Q: The target is the phosphate starvation-inducible protein PhoH from Bacillales.

Target sequence: MSQLNILELNPSHAFSIKEPVDNSLNTTLIDEYELETTELSPYNVLYITEFVDQEYLLNHKEVISEFLNNGKVVVFCGHLFRDWLPGCSLMMPKKINHYKDYYVQPVPGAPLFEGVEVEDMVFNKGVAGFFARGYYRAPKDTEVCLTFTDGKVITYIDRHTSNGTIIVHSGRSLLGYNSDKKTTGKIRIQMLALLEQEVAQEVV

Starting minibinder sequence: MTVEELEEKLEFLESAGVEEIEEIEDVLFDVLENAPEILTSRQLMRIFYAVDEYQQKRLEEEDKEISEVLNDLLEDFFEKNR

This is the structural model for those sequences.
């Protein structure tokens, strides 16, 4: 019996984020600067989004590494600008010369994006560029879930770099994609399923 | 480029037109590849979103071309191959 116990960091003063990513989950939202004083043992997922203070995280990266060493899951939906997340490269912005450069490509058979139409991801009211603007150099032996059409990696799952699982997405929180009109609503469902699967597994 | 020169470009970026976007992208690439620590992560984030904002404005001005290309795609490939 695996239950999600998610700890989400609130980047507070940078941007007005005030709600847990999903109220139907056992999710605890703390001020990001409380991380170093928070008892982490009750949680199995640490959920971090793109407006967090990354100098703070760099100065306390041992907290994140220890969480992973305990076989737990770290999610980062954002753009890495400091080396606080094991195995993750700094984010590289995607060079855009034409609207087609924004196109993304789910990897067949990989989690998170099954049945999600590319047009629903990339376009908002006919304007391209709303899903991803940058990429990572994913570590070897990771599960790549989404790329740009030139193969540059947007989303990956790393089960090799640590004793835990690291899920990286170059963009907005995947749990926020809950539309009941667009196929992107399948992303939240698949993200929840992935998290439940990862916390149920023992990684030694 | 010096930190002072970069800060001047960032302040100019808020008022800059589309013509400046390529220079700012080049600066972002250069800093990320060579010396990401010379800026704070929030400064890097500001540059990234400034580039993104100008890209969005440029694409909105070219909206007619985007719609025509999208229609051609749908007619030739996605709709005809259903």
């Amino acid at each position: 019996m695996s239950q999600l116990n998610i700890l989400e960091l609130n980047p507070s003063h940078a941007f007005s984020i005030k709600e847990p990513v999903d109220n139907s989950l056992n999710t605890t939202l703390i001020d990001e600067y409380e991380l170093e004083t928070t008892e982490l043992s009750p949680y199995n997922v640490l959920y971090i989004t793109e407006f967090v203070d990354q100098e703070y995280l760099l100065n306390h990266k041992e907290v994140i590494s220890e969480f992973l060493n305990n076989g737990k899951v770290v999610v980062f939906c954002g753009h890495l600008f400091r080396d606080w997340l094991p195995g993750c490269s700094l984010m590289m912005p995607k060079k855009i010369n034409h609207y087609k450069d924004y196109y993304v490509q789910p990897v067949p058979g990989a989690p998170l994006f099954e049945g999600v139409e590319v047009e629903d991801m990339v376009f908002n009211k006919g304007v391209a560029g709303f899903f991803a603007r940058g990429y990572y150099r994913a570590p070897k032996d990771t599960e790549v879930c989404l790329t740009f059409t030139d193969g540059k990696v947007i989303t990956y799952i790393d089960r090799h770099t640590s004793n835990g699982t690291i899920i990286v997405h170059s963009g907005r929180s995947l749990l926020g994609y809950n539309s009941d009109k667009k196929t992107t609503g399948k992303i939240r469902i698949q993200m929840l399923a992935l998290l439940e699967q990862e916390v149920a597994q023992e990684v030694v | 480029m010096t930190v002072e020169e970069l800060e001047e470009k960032l302040e100019f970026l808020e008022s800059a037109g589309v013509e400046e976007i390529e220079e700012i992208e080049d600066v972002l690439f250069d800093v990320l590849e060579n010396a990401p620590e010379i800026l704070t992560s929030r400064q890097l984030m500001r540059i990234f979103y400034a580039v993104d904002e100008y890209q969005q404005k440029r694409l909105e001005e070219e909206d007619k071309e985007i719609s025509e290309v999208l229609n051609d795609l749908l007619e030739d490939f996605f709709e005809k191959n259903r």

A: All structures and binding effects discussed here are computed predictions rather than measurements.

Q: What do the binder swaps E25S and S41D do in the first round?

A: E25 sits in helix 2 and S41 in helix 3, with unknown contacts because the starting binder cannot be placed reliably. Predicted affinity is lower. The variant's placement is also uncertain, leaving no structural explanation, and the start remains the parent, the design that receives further swaps.

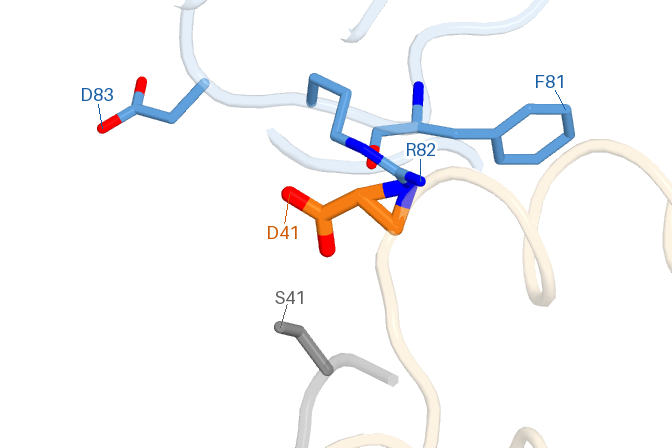
S41D near target F81, R82 and D83, with the old binder overlaid on the new pose, the old side chain gray, the new one orange and target residues blue. Here and below, any dashes link polar atoms that lie close in one sampled model; only those that persist from model to model count as bonds in the text.

Q: What about E60A?

A: E60, in helix 3, likewise has no assignable contacts. The calculation favors this swap, and it joins the parent. The binder now docks in a defined way, with A60 grazing target V127. Removing a charge beside that hydrophobic side chain may be what helps.

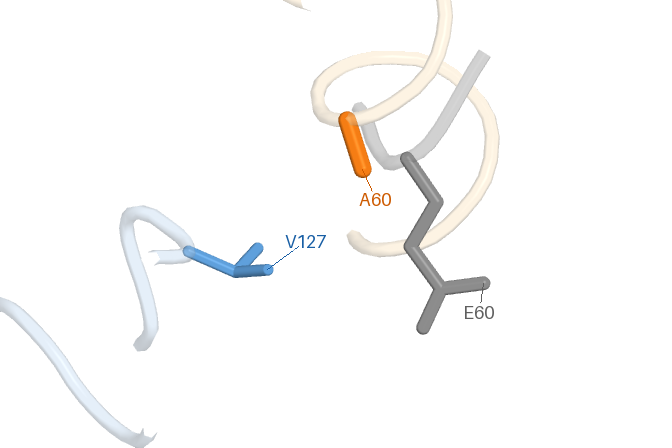
E60A beside target V127.

Q: How do M45F and D63N fare together?

A: M45 in helix 3 rests against target F51 and F81, while loop residue D63 brushes target Y99. The pair is disfavored by the calculation and dropped. Docking becomes uncertain. A rigid ring might crowd the aromatic patch, but neither swap is tested alone.

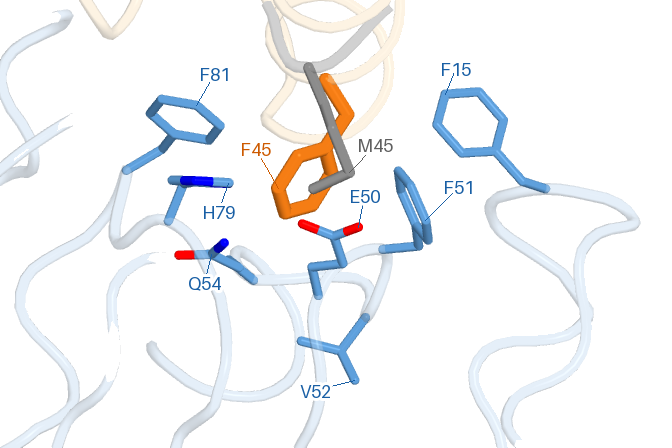
M45F among target residues including E50, F51, H79 and F81.

Q: And R58Y with D63L?

A: R58 in helix 3 lightly contacts target I96 and N97, as D63 does target Y99. Predicted affinity is lower, so the parent stays. No dependable pose emerges to show why replacing these peripheral charges hurts.

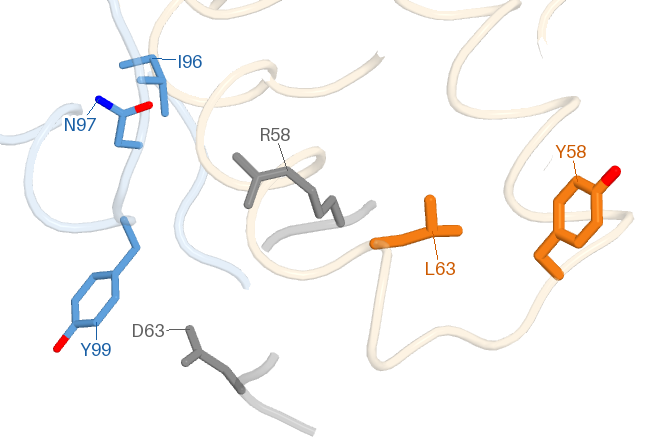
R58Y and D63L overlaid on the parent's pose, near target I96, N97 and Y99.

Q: What happens with S41R and Q55F?

A: S41 hydrogen-bonds to target E55 through both backbone and side chain. Binder Q55, further along helix 3, just reaches target I96 and Y102. The calculation disfavors the pair, which is discarded. Its placement is unreliable; losing serine's short-range hydrogen bond is one possible cause.

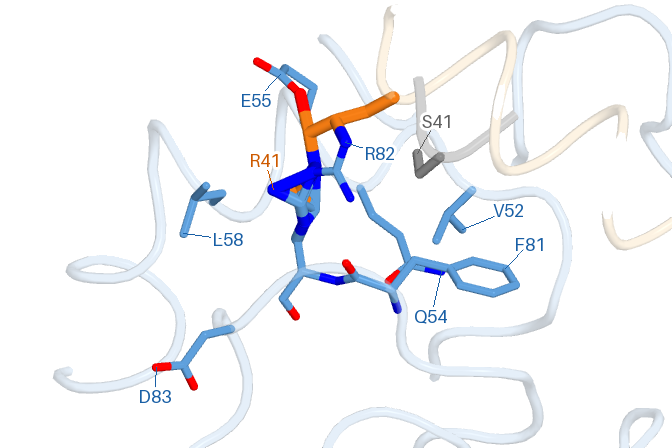
S41R with nearby target residues including Q54, E55 and R82.

Q: What does L44I do?

A: L44, in helix 3, lies against target F81. Predicted affinity is lower with isoleucine, so this parent keeps leucine. The variant has no trustworthy pose. Branching nearer the backbone may fit poorly among this parent's surrounding side chains.

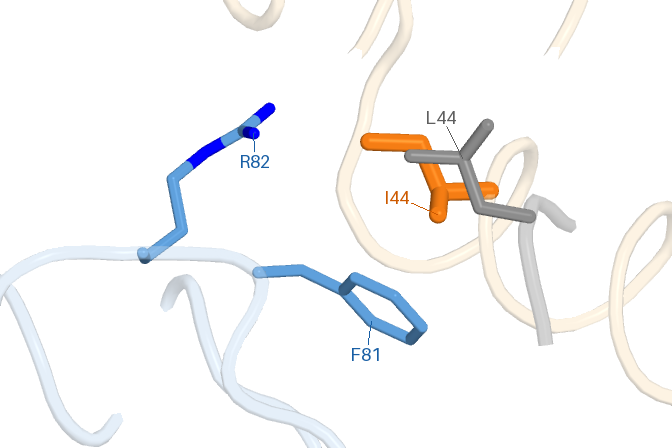
L44I beside target F81 and R82.

Q: And R46N, in the same helix?

A: R46 has no consistent partner on the target. The swap is disfavored by the calculation and left behind. The docking loses definition, which the contacts don't explain, though asparagine's weak helix propensity could contribute.

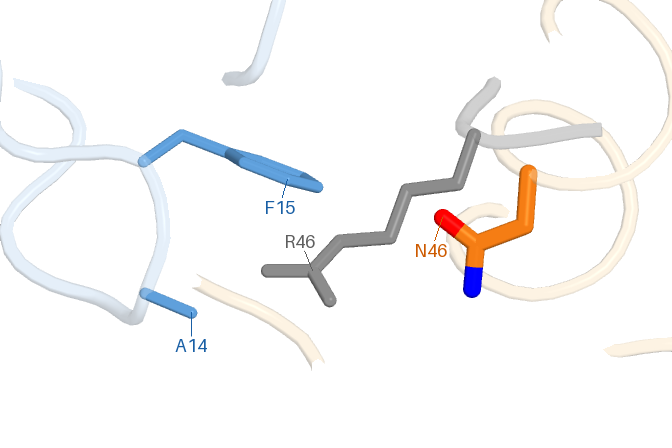
R46N near target A14 and F15.

Q: How does Q55R compare with the parent?

A: Q55 only skims target I96 and Y102. Predicted affinity is about the same, and the parent stands. R55 settles against target I96, while binder S41 and Y49 gain contact with target R82 and H79, respectively. Binder L59 loses target H98, so the changes may cancel.

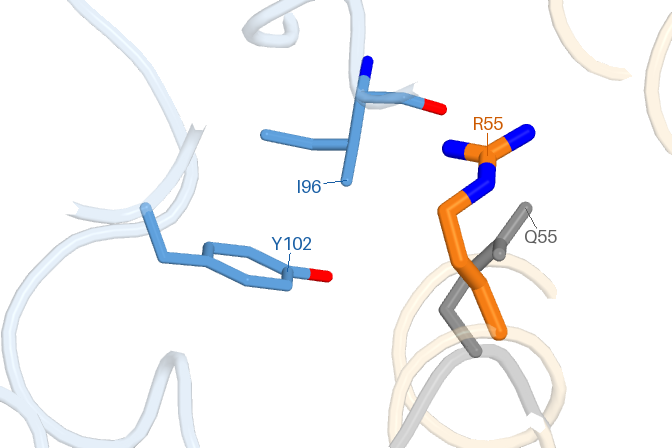
Q55R beside target I96 and Y102.

Q: What comes of M45T with F78V?

A: M45 contacts target F51 and F81, whereas F78 in helix 4 has no lasting target contact. Predicted affinity is much higher, and this becomes the parent. The binder shifts: T45 hydrogen-bonds to the backbone of target E50 while still touching F51, and V78 meets target P93. Binder S41 bonds to target Q54's backbone, and binder Y49 reaches target H79 and R172. Helix 2 gives up contacts with target F81, M92 and P93. The smaller side chains may let helices 3 and 4 seat better, though the credit cannot be divided.

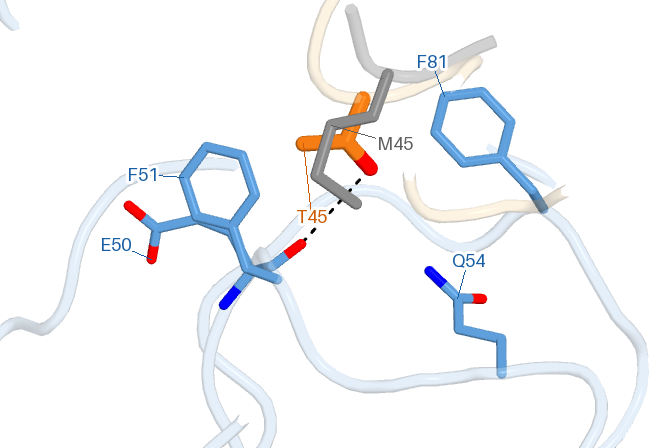
M45T among target E50, F51, Q54 and F81.

Q: What about L74I?

A: L74, in helix 4, leans on target P93. The calculation strongly disfavors the swap, so leucine stays. I74 has no stable contact, and the binder moves, bringing helix 2 against target P93 and K95. Binder Q55 loses hydrogen bonds to target R133 and the I96 backbone. Leucine's shape probably helps maintain the seating those bonds need.

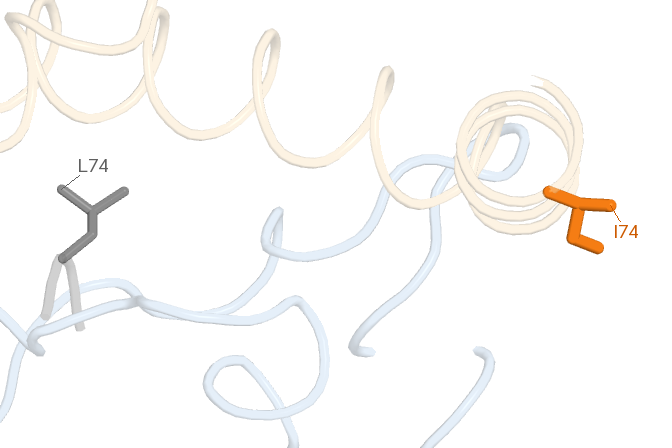
L74I with the old binder overlaid on the new pose and no target residue near enough to draw.

Q: How does the round with Q56R go?

A: Q56 in helix 3 touches target Y102 and G129, hydrogen-bonding to the latter's backbone. Arginine gives higher predicted affinity and is carried forward. It lies along target A128, G129 and F130, where its length may cover the loop better. Binder Y49 gains hydrogen bonds to target E50 and R172, and binder R82 to target M91's backbone. Those from binder T45 to target E50 and binder D52 to target Y102 disappear.

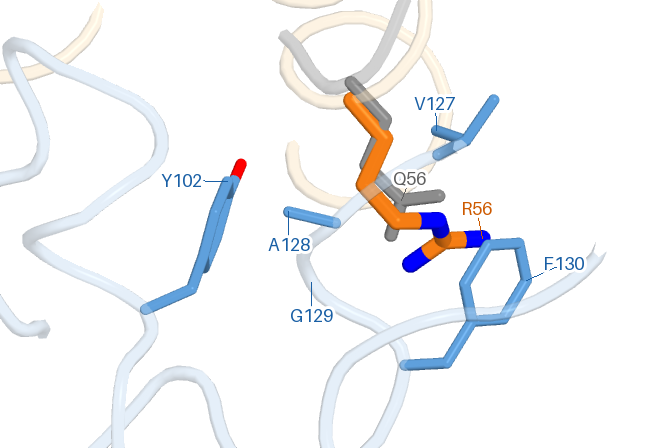
Q56R beside target Y102 and V127 through F130.

Q: What if L74I is paired with R82H?

A: L74 contacts target P93, and the binder's terminal R82 touches target L90 and bonds to the M91 backbone. Predicted affinity is far lower, and neither swap is kept. The complex cannot be modelled with confidence. L74I is the likelier cause, given its effect alone.

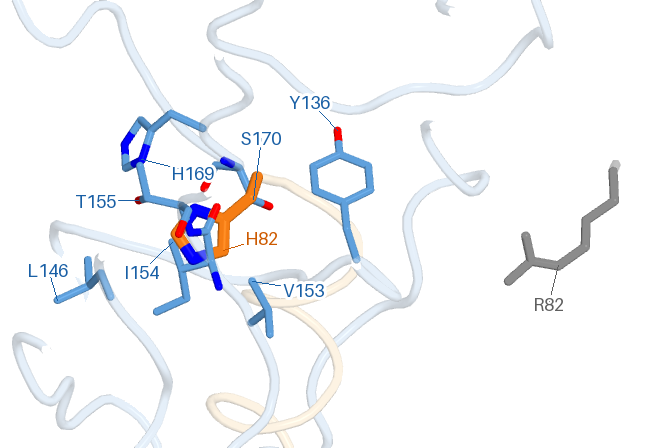
R82H overlaid on the parent's pose, with target residues including Y136, L146 and H169.

Q: And R82H with E53G?

A: E53 in helix 3 lacks a regular target partner, while binder R82 engages target L90 and M91. Predicted affinity is essentially unchanged, so the parent remains. G53 also finds no partner, and H82 keeps the contact with target L90 without the hydrogen bond. That bond seems dispensable, pointing again to L74I in the previous round.

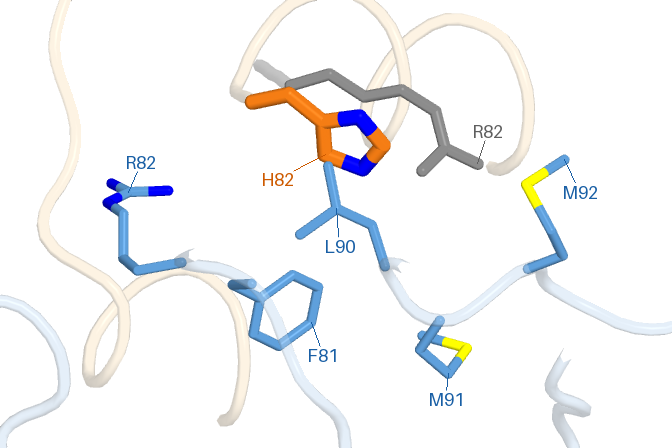
Binder R82H near target F81, R82, L90, M91 and M92.

Q: What do L44I and K64E do together?

A: L44 rests on target F81, and K64 in helix 4 grazes target N97 and H98. This pair is favored by the calculation and becomes the parent. Both new residues keep those contacts. Binder S67 gains a hydrogen bond to target I96's backbone, while binder Y49 loses target R172 and binder R82 its bond to target M91. Since L44I alone is disfavored in an earlier parent, either the charge reversal helps or the intervening swaps make isoleucine suitable.

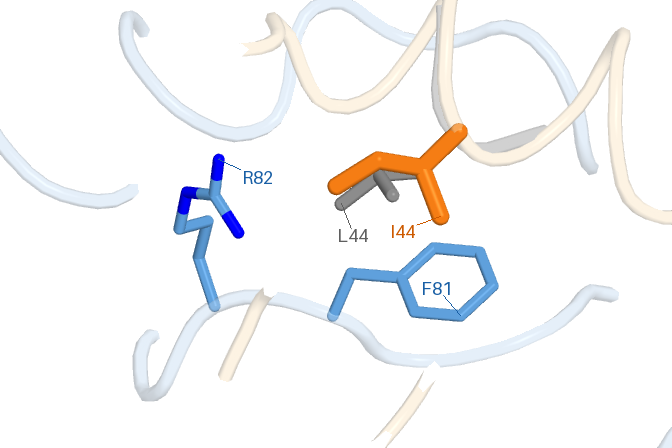
L44I next to target F81 and R82.

Q: How about G17P with L74I?

A: G17 lies in a loop without persistent target contact, and L74 still meets target P93. Predicted affinity is lower, leaving the parent in place. P17 gains no partner. I74 retains target P93, yet binder Q55 and S67 lose their bonds to target I96's backbone. Isoleucine may disturb the seating even when it keeps its own contact, although proline could contribute.

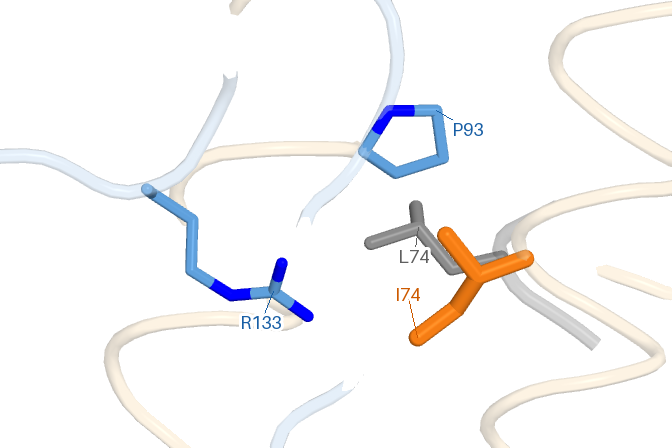
L74I with target P93 and R133.

Q: Which design comes out best overall?

A: The one carrying L44I, M45T, Q56R, E60A, K64E and F78V. Its predicted affinity is far higher than the start's, and its interface is modelled with confidence.

Final sequence: MTVEELEEKLEFLESAGVEEIEEIEDVLFDVLENAPEILTSRQITRIFYAVDEYQRKRLAEEDEEISEVLNDLLEDFVEKNR

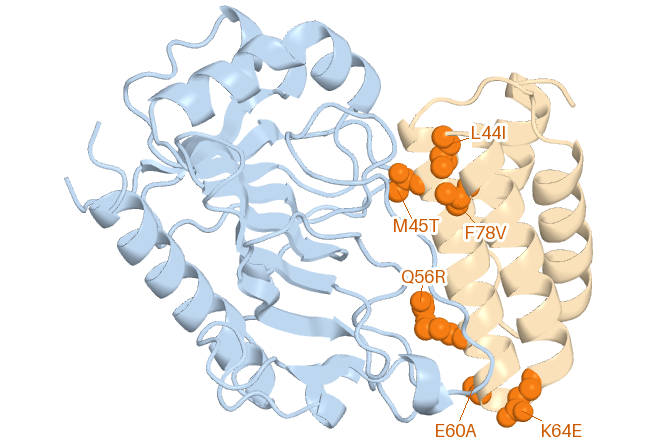
The final complex, with the target pale blue, the binder pale orange and side chains that differ from the start as orange spheres.

Q: What does this target want from a binder?

A: The predictions favor an interface carried by helices 3 and 4. In helix 3, small polar S41 bonds to target Q54 and E55, while R42 and D52 form salt bridges with target E32 and R133, respectively. An aliphatic residue at 44, compact T45 and aromatic F48 and Y49 cover the patch around target F51, H79 and F81. Long R56 and small A60 suit the target loop from V127 to F130.

Binder Q55, along with S67 and N71 in helix 4, supplies polar groups for target I96's backbone. Hydrophobic L74 and V78 meet target P93, and acidic D72 and E75 pair with target K95. Several of these positions are never swapped, so their roles rest on modelled contacts alone.

The calculation disfavors isoleucine at 74 in every setting tried, and asparagine at 46. Replacing S41 with a charged residue, putting phenylalanine at 45 or 55, and replacing D63 also look unpromising, though that evidence comes only from paired swaps.